User: I'm looking at a protein surface where a phenylalanine sits exposed in a helix, with methionines nearby. The target is the HPr domain-containing protein from Bacillus taeanensis, and the starting binder is a nanobody. What should I know before changing anything?
Target sequence: MVYPKFKEEIKMKLEKHFVISEGFYTNRVFDFITLSKSVTSTITFYKDNMKANGKDMVRMMSLFLIVKKGDLISITAEGPNADAVLEEIITL
Starting nanobody: EVQLVESGGGLVQAGESLRLSCAASGSISDDNTIGWYRQPPGKQREGVAAIFKDGDTWYAESVKGRFAISKANAKNTVYLQMNSLRPEDTAVYYCKVRHELTRYWGQGTQVTVSS

The two are predicted to dock like this:
């Protein structure tokens, strides 16, 4: 039997889905990376079968290089203030 | 509340250098992400360079090798050294400071590069 985990359930993981629109341009990827590196929450971006940790500049640039209007992007935030982090992303 | 004031812009000829400064009214520390953006005439604002909280730097491809971002925490000042300037570098340059979910912008300084 595995020893019960010491860590409690204080971490939150939230997810939001976005369809890429005219106002969601690739020049915003710099702002996504900047936010991801500024907060303690872990932000992960998904497109199709690809994913990128928001702090990983290389993977983030690669993922958003192929983003086009109409694409679906999923974003997860895990940690303190995950809902506020996701709200900030949509205002970028 | 942090206030940011950019300076060092002006009119220069292509190939020349400028150093932009961004003075902050509050303390700048390693807990801040600091960046420079620019808005060329008639275009959307774009990122130019940043120093992230973890000390990593980033540069837009169009400025790599020509621009260098730095900071002097003791002076609450961020710098952008711009070498080998080109007409397409003409823009209003803005300083931005981010701490967690809070962000501050400067008023901007004009840089004009003539051929």
């Amino acid at each position: 039997m595995v020893y019960p985990k010491f860590k409690e359930e204080i971490k939150m993981k939230l997810e939001k889905h976005f369809v890429i629109s005219e106002g969601f341009y690739t020049n915003r990827v710099f702002d996504f990376i900047t936010l991801s590196k500024s907060v303690t929450s872990t932000i992960t971006f998904y497109k199709d079968n690809m994913k990128a940790n928001g702090k990983d500049m290389v993977r983030m640039m690669s993922l958003f290089l192929i983003v086009k209007k109409g694409d679906l992007i999923s974003i997860t935030a895990e940690g303190p203030n995950a809902d506020a982090v996701l709200e900030e992303i949509i205002t970028l | 509340e942090v206030q940011l004031v950019e300076s060092g812009g002006g009119l220069v000829q292509a190939g020349e250098s400028l150093r932009l400064s961004c003075a902050a009214s509050g303390s700048i520390s390693d807990d801040n992400t600091i960046g420079w953006y620019r808005q060329p005439p008639g275009k959307q604002r774009e990122g130019v360079a940043a120093i992230f909280k973890d000390g990593d730097t980033w540069y837009a491809e169009s400025v790599k090798g020509r621009f260098a971002i730095s900071k002097a925490n003791a002076k609450n000042t961020v710098y952008l050294q711009m070498n080998s300037l080109r007409p397409e570098d003409t823009a209003v340059y803005y300083c931005k400071v981010r701490h967690e979910l809070t962000r501050y912008w400067g008023q901007g300084t004009q840089v004009t590069v003539s051929s």

Advisor: Numbers simply count along each chain, so they won't match standard antibody numbering. That phenylalanine is the target's F30. The binder's Y37, A50, F52 and W58 all pack on it. Around this oily patch lie charges: the target's K37 faces the binder's D54 and D56, its D31 pairs with the binder's K96, and its E88 pairs with R98 and R103. The binder's L101 rests on the target's V39, A84, V85 and E88. All structures and binding changes here are computed by structure prediction, not measured in a lab.

User: Start with CDR1. What does T33P do?

Advisor: The binder's T33 packs on the target's T34 and hydrogen-bonds to its S38. T33P is predicted to destabilize the complex severely, and the model can no longer place the binder with confidence, so there are no new contacts to read. Proline's rigid ring may disturb the loop. The starting design remains the working design.

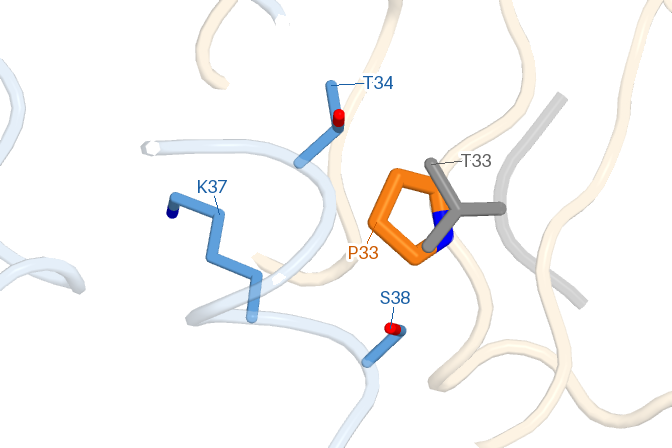
Close-up of T33P, with the old side chain in gray, the new one in orange and the target's T34, K37 and S38 in blue. Throughout, dashed lines are the polar contacts of just the one model drawn; the text counts only contacts that most of the models share.

User: What about a trial with four mutations together: K53R, R98L, E100L and L101F?

Advisor: In the binder, K53 only skims the target's K37 and S38, and E100 lies loosely near L35, S38, V39 and T40. R98 does more, packing on T34, L35 and S38 and pairing with E88, while L101 covers V39, A84, V85 and E88. The combination is expected to be a far weaker binder, again without a trustworthy pose. Losing R98's charge opposite E88 may contribute, but the trial can't separate the four mutations. The working design is unchanged.

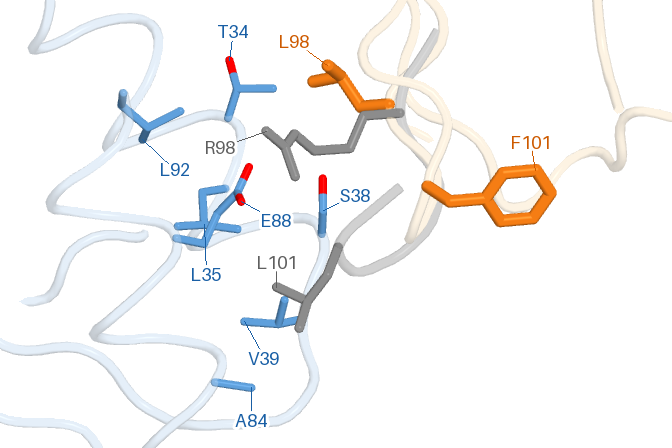
Close-up of R98L and L101F laid onto the earlier design's pose, near the target's L35, S38, V39, A84 and E88.

User: Back to position 33. How does T33S compare?

Advisor: The threonine there has two contacts, packing on the target's T34 and a hydrogen bond to S38. With T33S, predicted binding is improved, and the mutation is carried forward. S33 keeps the hydrogen bond to S38 but gives up the packing on T34. The contacts alone don't explain the gain.

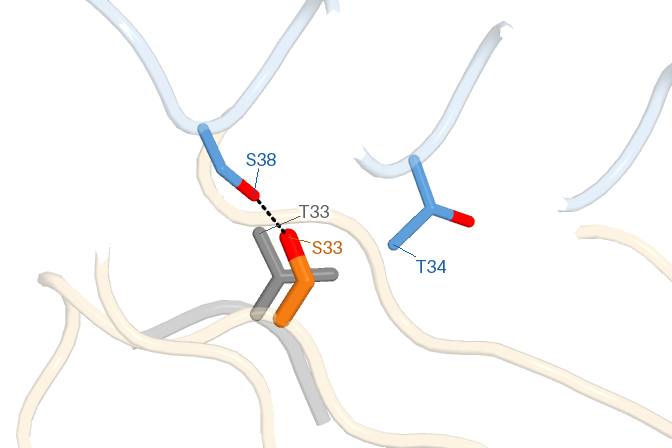
Close-up of T33S beside the target's T34 and S38.

User: Next, W58L, right on that phenylalanine?

Advisor: Yes, the binder's W58 packs on the target's F30, M57 and M61. W58L is predicted to stabilize the complex, so it joins the working design. L58 packs on F30, I33 and M57. Elsewhere, F52 loses its packing on those same three residues, while E100 gains a backbone-to-backbone hydrogen bond with S38 and packing on V39, and D56 now packs on M57. A smaller oily side chain probably suits this patch better.

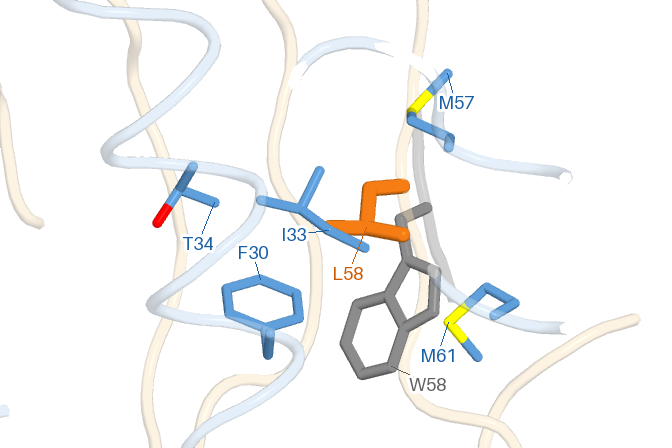
Close-up of W58L against the target's F30, I33, M57 and M61.

User: And L101I, in CDR3?

Advisor: In the working design, the binder's L101 packs on the target's A84, V85 and E88. Predicted binding is unchanged with L101I, so leucine stays. I101 still packs on A84 and V85 but no longer on E88. The two side chains are alike in size and oiliness, which likely explains the tie.

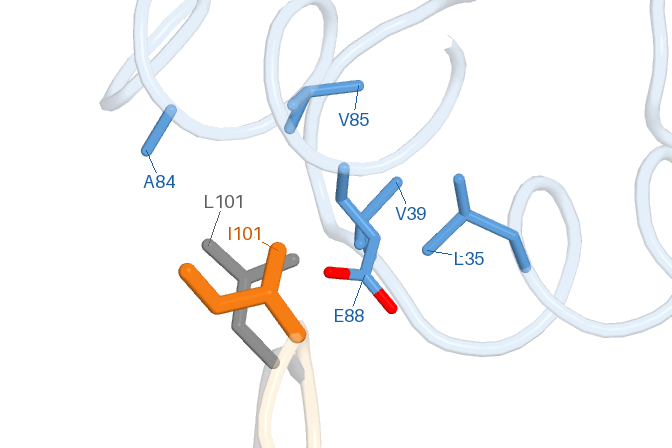
Close-up of L101I near the target's V39, A84, V85 and E88.

User: What if L58M, E100H, L101A and R103V come together?

Advisor: The binder's L58 sits on the target's F30, I33 and M57, and L101 on A84, V85 and E88. E100 hydrogen-bonds to S38 and T40 and packs on V39, while R103 forms a salt bridge with E88. The set is expected to be a much weaker binder and is dropped. M58 keeps its oily contacts and adds M61, but H100 merely grazes S38, A101 has no steady contact and V103 scarcely meets E88. S33's hydrogen bond to S38 and D56's salt bridge with K37 also vanish. The thinned CDR3 contacts probably matter, though no single mutation can be blamed.

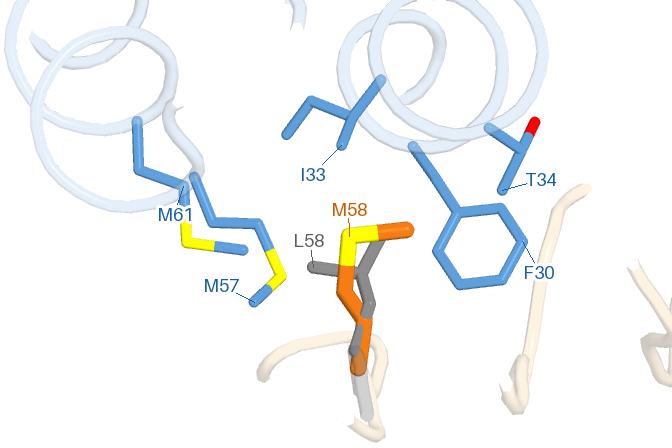
Close-up of L58M beside the target's F30, I33, M57 and M61.

User: Then R103K alone?

Advisor: The binder's R103 has one partner, the target's E88, through a salt bridge. R103K is expected to be a stronger binder, and K103 enters the working design. The salt bridge persists because lysine is also positively charged. Why lysine should do better than arginine isn't visible in the contacts.

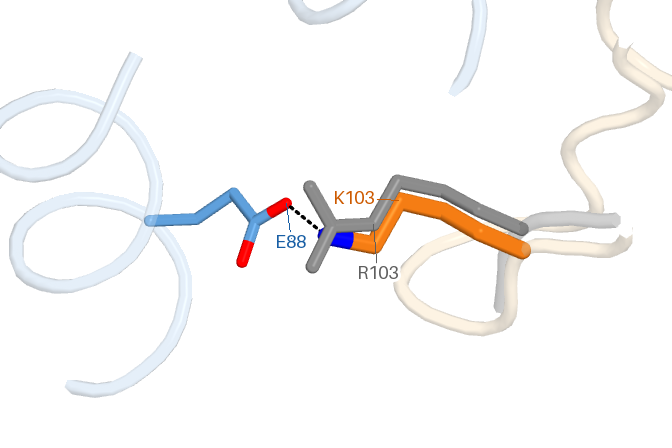
Close-up of R103K facing the target's E88.

User: Now E100M. What is at stake there?

Advisor: The binder's E100 shares a backbone-to-backbone hydrogen bond with the target's S38, packs on V39, and hydrogen-bonds to both the backbone and the side chain of T40. Predicted binding is reduced by E100M, so E100 stays. M100 retains only the packing on V39. A likely reason is that methionine's oily side chain can't replace the polar contacts with T40.

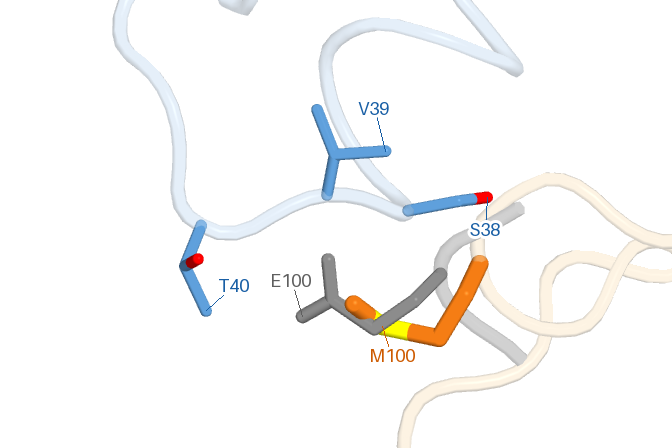
Close-up of E100M near the target's S38, V39 and T40.

User: Consider D54S, D56I, R98W and L101D as one trial.

Advisor: The binder's D54 and D56 both pair with the target's K37, and D56 also packs on M57. R98 packs on L35 and S38 and pairs with E88, while L101 packs on A84, V85 and E88. Together the mutations are predicted to destabilize the complex badly, leaving no reliable pose, and the working design stands. The set strips charges that face K37 and E88 and adds an acid near E88, a plausible cause, but the individual shares are unknown.

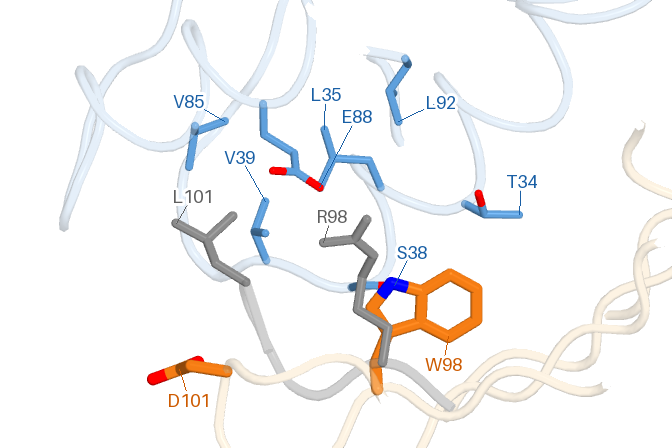
Close-up of R98W and L101D laid onto the earlier design's pose, near the target's L35, S38, V85 and E88.

User: Does D56W alone tell us more?

Advisor: It isolates one of those positions, where the binder's D56 forms a salt bridge with the target's K37 and packs on M57. D56W is expected to be a weaker binder and isn't kept. W56 still packs on M57 but, being uncharged, can't pair with K37, which probably accounts for at least part of the loss.

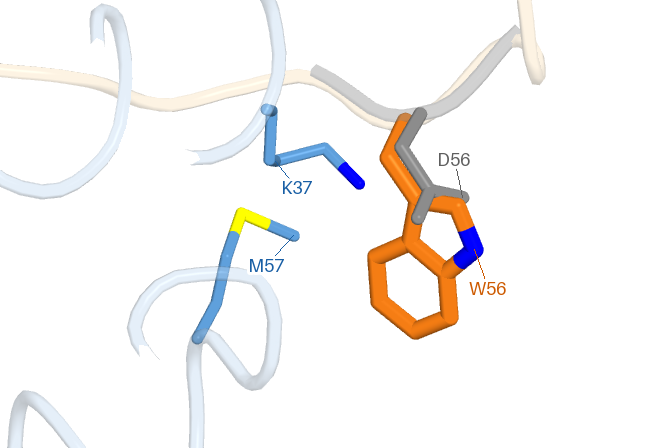
Close-up of D56W between the target's K37 and M57.

User: How about R98K, which keeps the positive charge?

Advisor: The binder's R98 packs on the target's L35 and S38 and forms a salt bridge with E88. R98K is predicted to destabilize the complex, so arginine remains. Yet K98 makes all the same contacts. Elsewhere, S33 loses its hydrogen bond to S38, while E100's backbone gains one to that residue. These changes don't clearly explain the result.

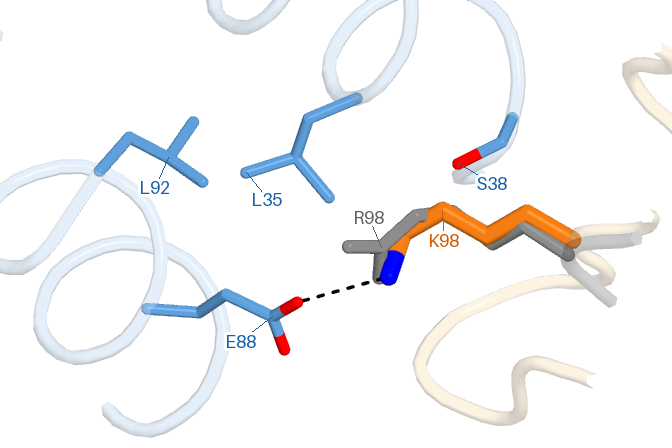
Close-up of R98K near the target's L35, S38 and E88.

User: And L101K?

Advisor: The binder's L101 packs on the target's A84, V85 and E88. With lysine there, predicted binding is reduced, and the mutation is rejected. K101 only brushes N81 and E88. Contacts are also lost elsewhere: A50 with F30, D54 with K37 and D56 with M57. A charged side chain is probably a poor match for the oily A84 and V85.

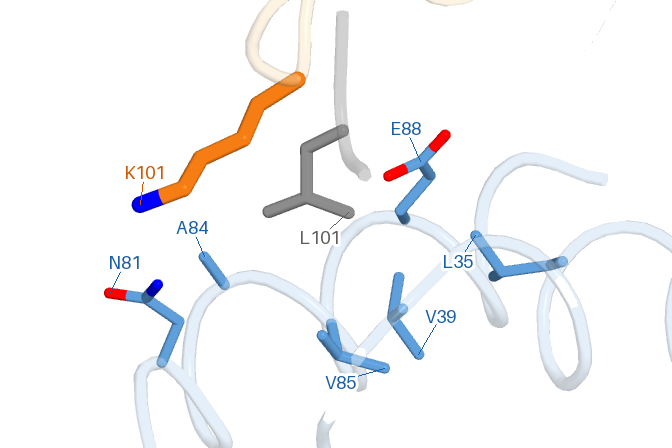
Close-up of L101K near the target's N81, A84, V85 and E88.

User: Try S33V, D56E, T57L and E100Q together.

Advisor: The binder's S33 hydrogen-bonds to the target's S38, D56 pairs with K37 and packs on M57, and T57 only just reaches M57. E100 contacts S38, V39 and T40. The result is a tie: predicted binding is unchanged, and the set isn't adopted. V33 swaps its hydrogen bond for packing on T34 and S38, E56 preserves both of D56's contacts, and L57 remains marginal. Q100 keeps its backbone hydrogen bonding to S38 but loses V39 and T40. Gains and losses may cancel, so this doesn't prove each mutation neutral.

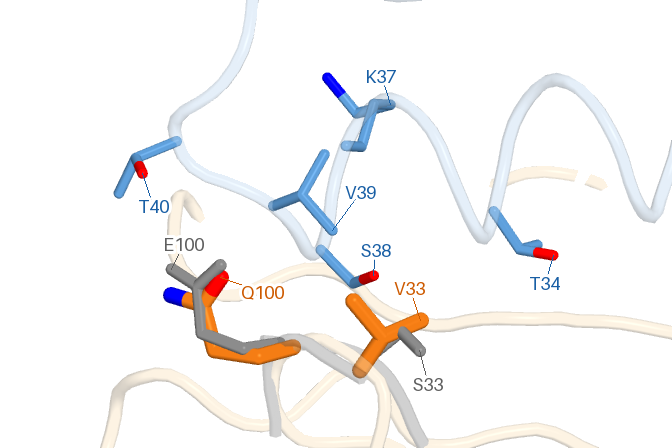
Close-up of S33V and E100Q near the target's T34, S38, V39 and T40.

User: So what does E100Q do by itself?

Advisor: The starting point is again the binder's E100, with its hydrogen bonds to the target's S38 and T40 and its packing on V39. Predicted binding is unchanged by E100Q, and the working design keeps glutamate. Q100 holds the backbone-to-backbone hydrogen bond with S38 and its side chain's bond to T40's backbone, but loses the other T40 bond and the V39 packing. Glutamine is polar and similar in size, so the negative charge is probably not essential here.

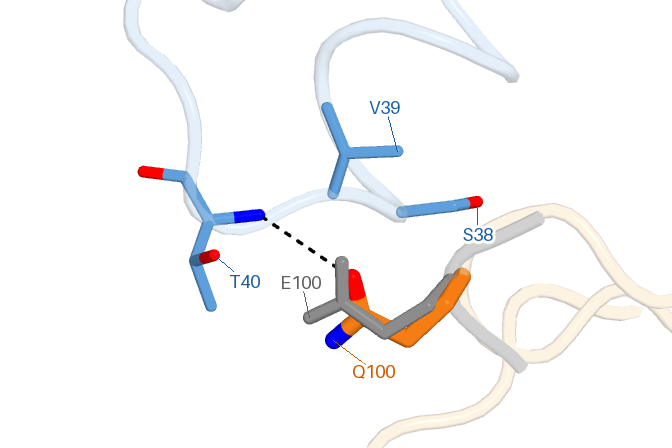
Close-up of E100Q beside the target's S38, V39 and T40.

User: Y59D next. Does that residue touch anything?

Advisor: Hardly: the binder's Y59 just reaches the target's F30. Y59D leaves predicted binding unchanged and isn't carried forward. D59 has no steady contact with the target. The original side chain was probably contributing little.

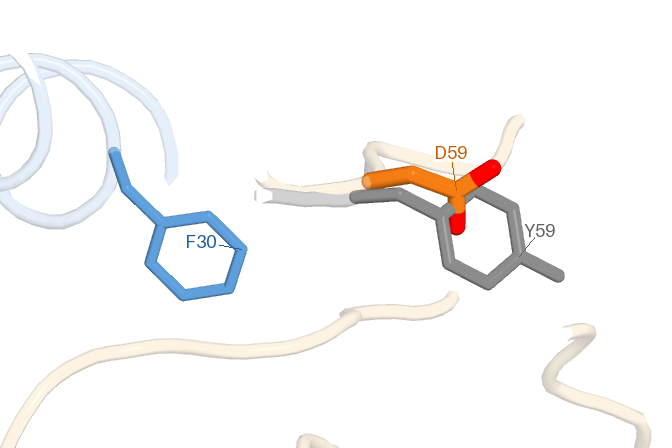
Close-up of Y59D near the target's F30.

User: What about S33V, I34M, R98Q and E100Q combined?

Advisor: The binder's S33 hydrogen-bonds to the target's S38, I34 has no steady contact, R98 packs on L35 and S38 and pairs with E88, and E100 engages S38, V39 and T40. This combination is predicted to stabilize the complex, and all four mutations enter the working design. V33 packs on T34 and S38, M34 still touches nothing steadily, and Q98 packs on and hydrogen-bonds to S38. Q100 keeps V39, S38 and the backbone of T40. The salt bridges from R98 to E88 and from D56 to K37 are gone, though K103 can still pair with E88. E100Q alone made no difference, so the gain may depend on R98Q, I34M or the combination; the trial doesn't settle which.

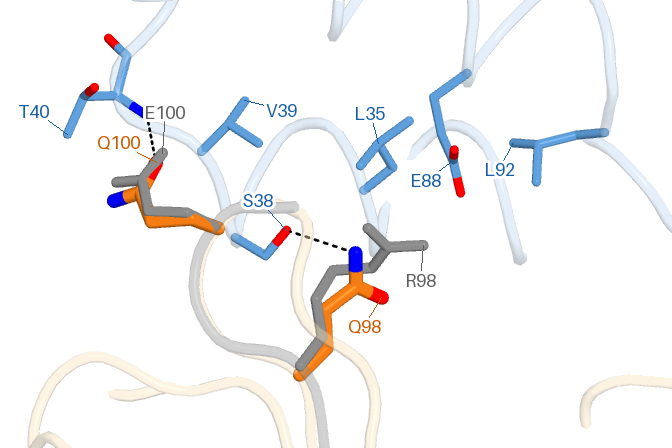
Close-up of R98Q and E100Q near the target's L35, S38, V39, T40 and E88.

User: Now T57I on that design?

Advisor: The binder's T57 barely meets the target's M57. Predicted binding is unchanged, so threonine stays. I57 is equally marginal. Elsewhere, Q44 gains a hydrogen bond to Y25 and D56 regains its salt bridge with K37, yet neither brings a predicted benefit.

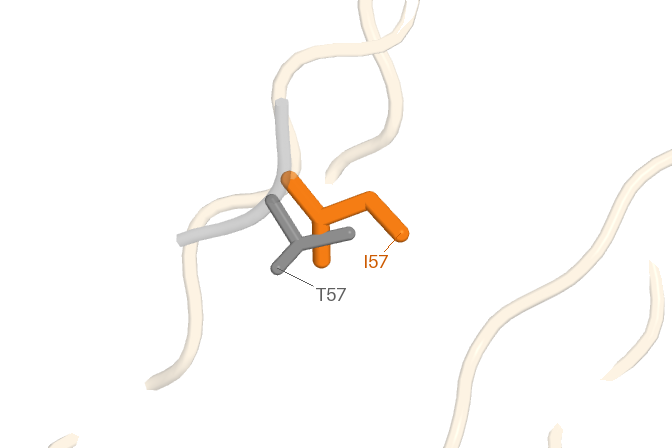
Close-up of T57I, with no target residue close enough to be drawn.

User: And L101W?

Advisor: The binder's L101 now packs on the target's V39, A84, V85 and E88. L101W is expected to be a far weaker binder and is discarded. W101 packs on N81, V85 and E88, losing V39 and A84, and Q100 loses its hydrogen bond to T40's backbone. Tryptophan is probably too bulky for this spot.

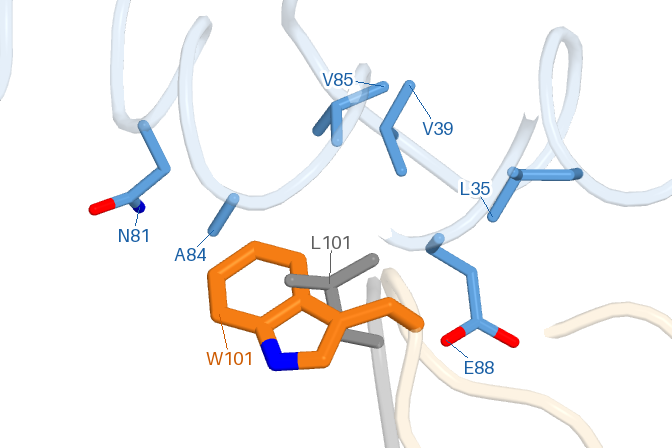
Close-up of L101W near the target's V39, N81, A84, V85 and E88.

User: Finally, L58R?

Advisor: The binder's L58 packs on the target's F30, I33 and M57. L58R is predicted to destabilize the complex drastically, so leucine stays. R58 still packs on F30 and M57 but loses I33. Placing a positive charge in this oily patch is the likely problem.

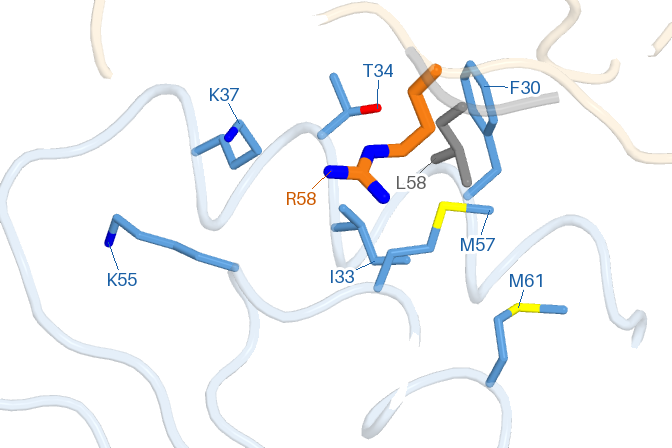
Close-up of L58R near the target's F30, I33, M57 and M61.

User: Which design comes out on top, then?

Advisor: The working design after the S33V, I34M, R98Q and E100Q trial. Relative to the start it carries T33V, I34M, W58L, R98Q, E100Q and R103K, and it is predicted to be a far stronger binder, with a confidently modelled interface.
Final nanobody: EVQLVESGGGLVQAGESLRLSCAASGSISDDNVMGWYRQPPGKQREGVAAIFKDGDTLYAESVKGRFAISKANAKNTVYLQMNSLRPEDTAVYYCKVQHQLTKYWGQGTQVTVSS

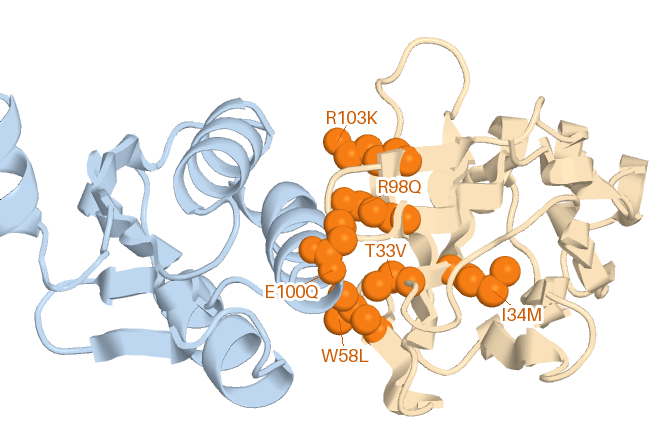
The whole final complex, with the target in pale blue, the binder in pale orange and the side chains that differ from the start as orange spheres.

User: What does this target want from a binder?

Advisor: The predictions favor a compact, oily side chain at binder position 58, against the target's F30, I33 and M57. Leucine beats tryptophan there, and arginine fares very badly. Position 101 also calls for a mid-sized oily residue over V39, A84 and V85: leucine and isoleucine tie, while lysine and tryptophan lose.

At position 100, a polar side chain that reaches T40 seems best, with glutamate and glutamine equivalent and methionine worse. Position 103 favors a positive charge facing E88, lysine over arginine. Position 98 is subtler: lysine is worse than arginine, while glutamine appears only in a winning combination, so its own effect is unproven.

At position 33, serine beats threonine, valine is tolerated within combinations, and proline is best avoided. An acid at position 56 is preferable to tryptophan, although its salt bridge with K37 isn't indispensable, since the best design lacks it. Positions 57 and 59, at the margin, offer little leverage. Above all, the predictions advise against putting charge or excess bulk into the oily contacts. Whether any of these designs truly binds remains untested.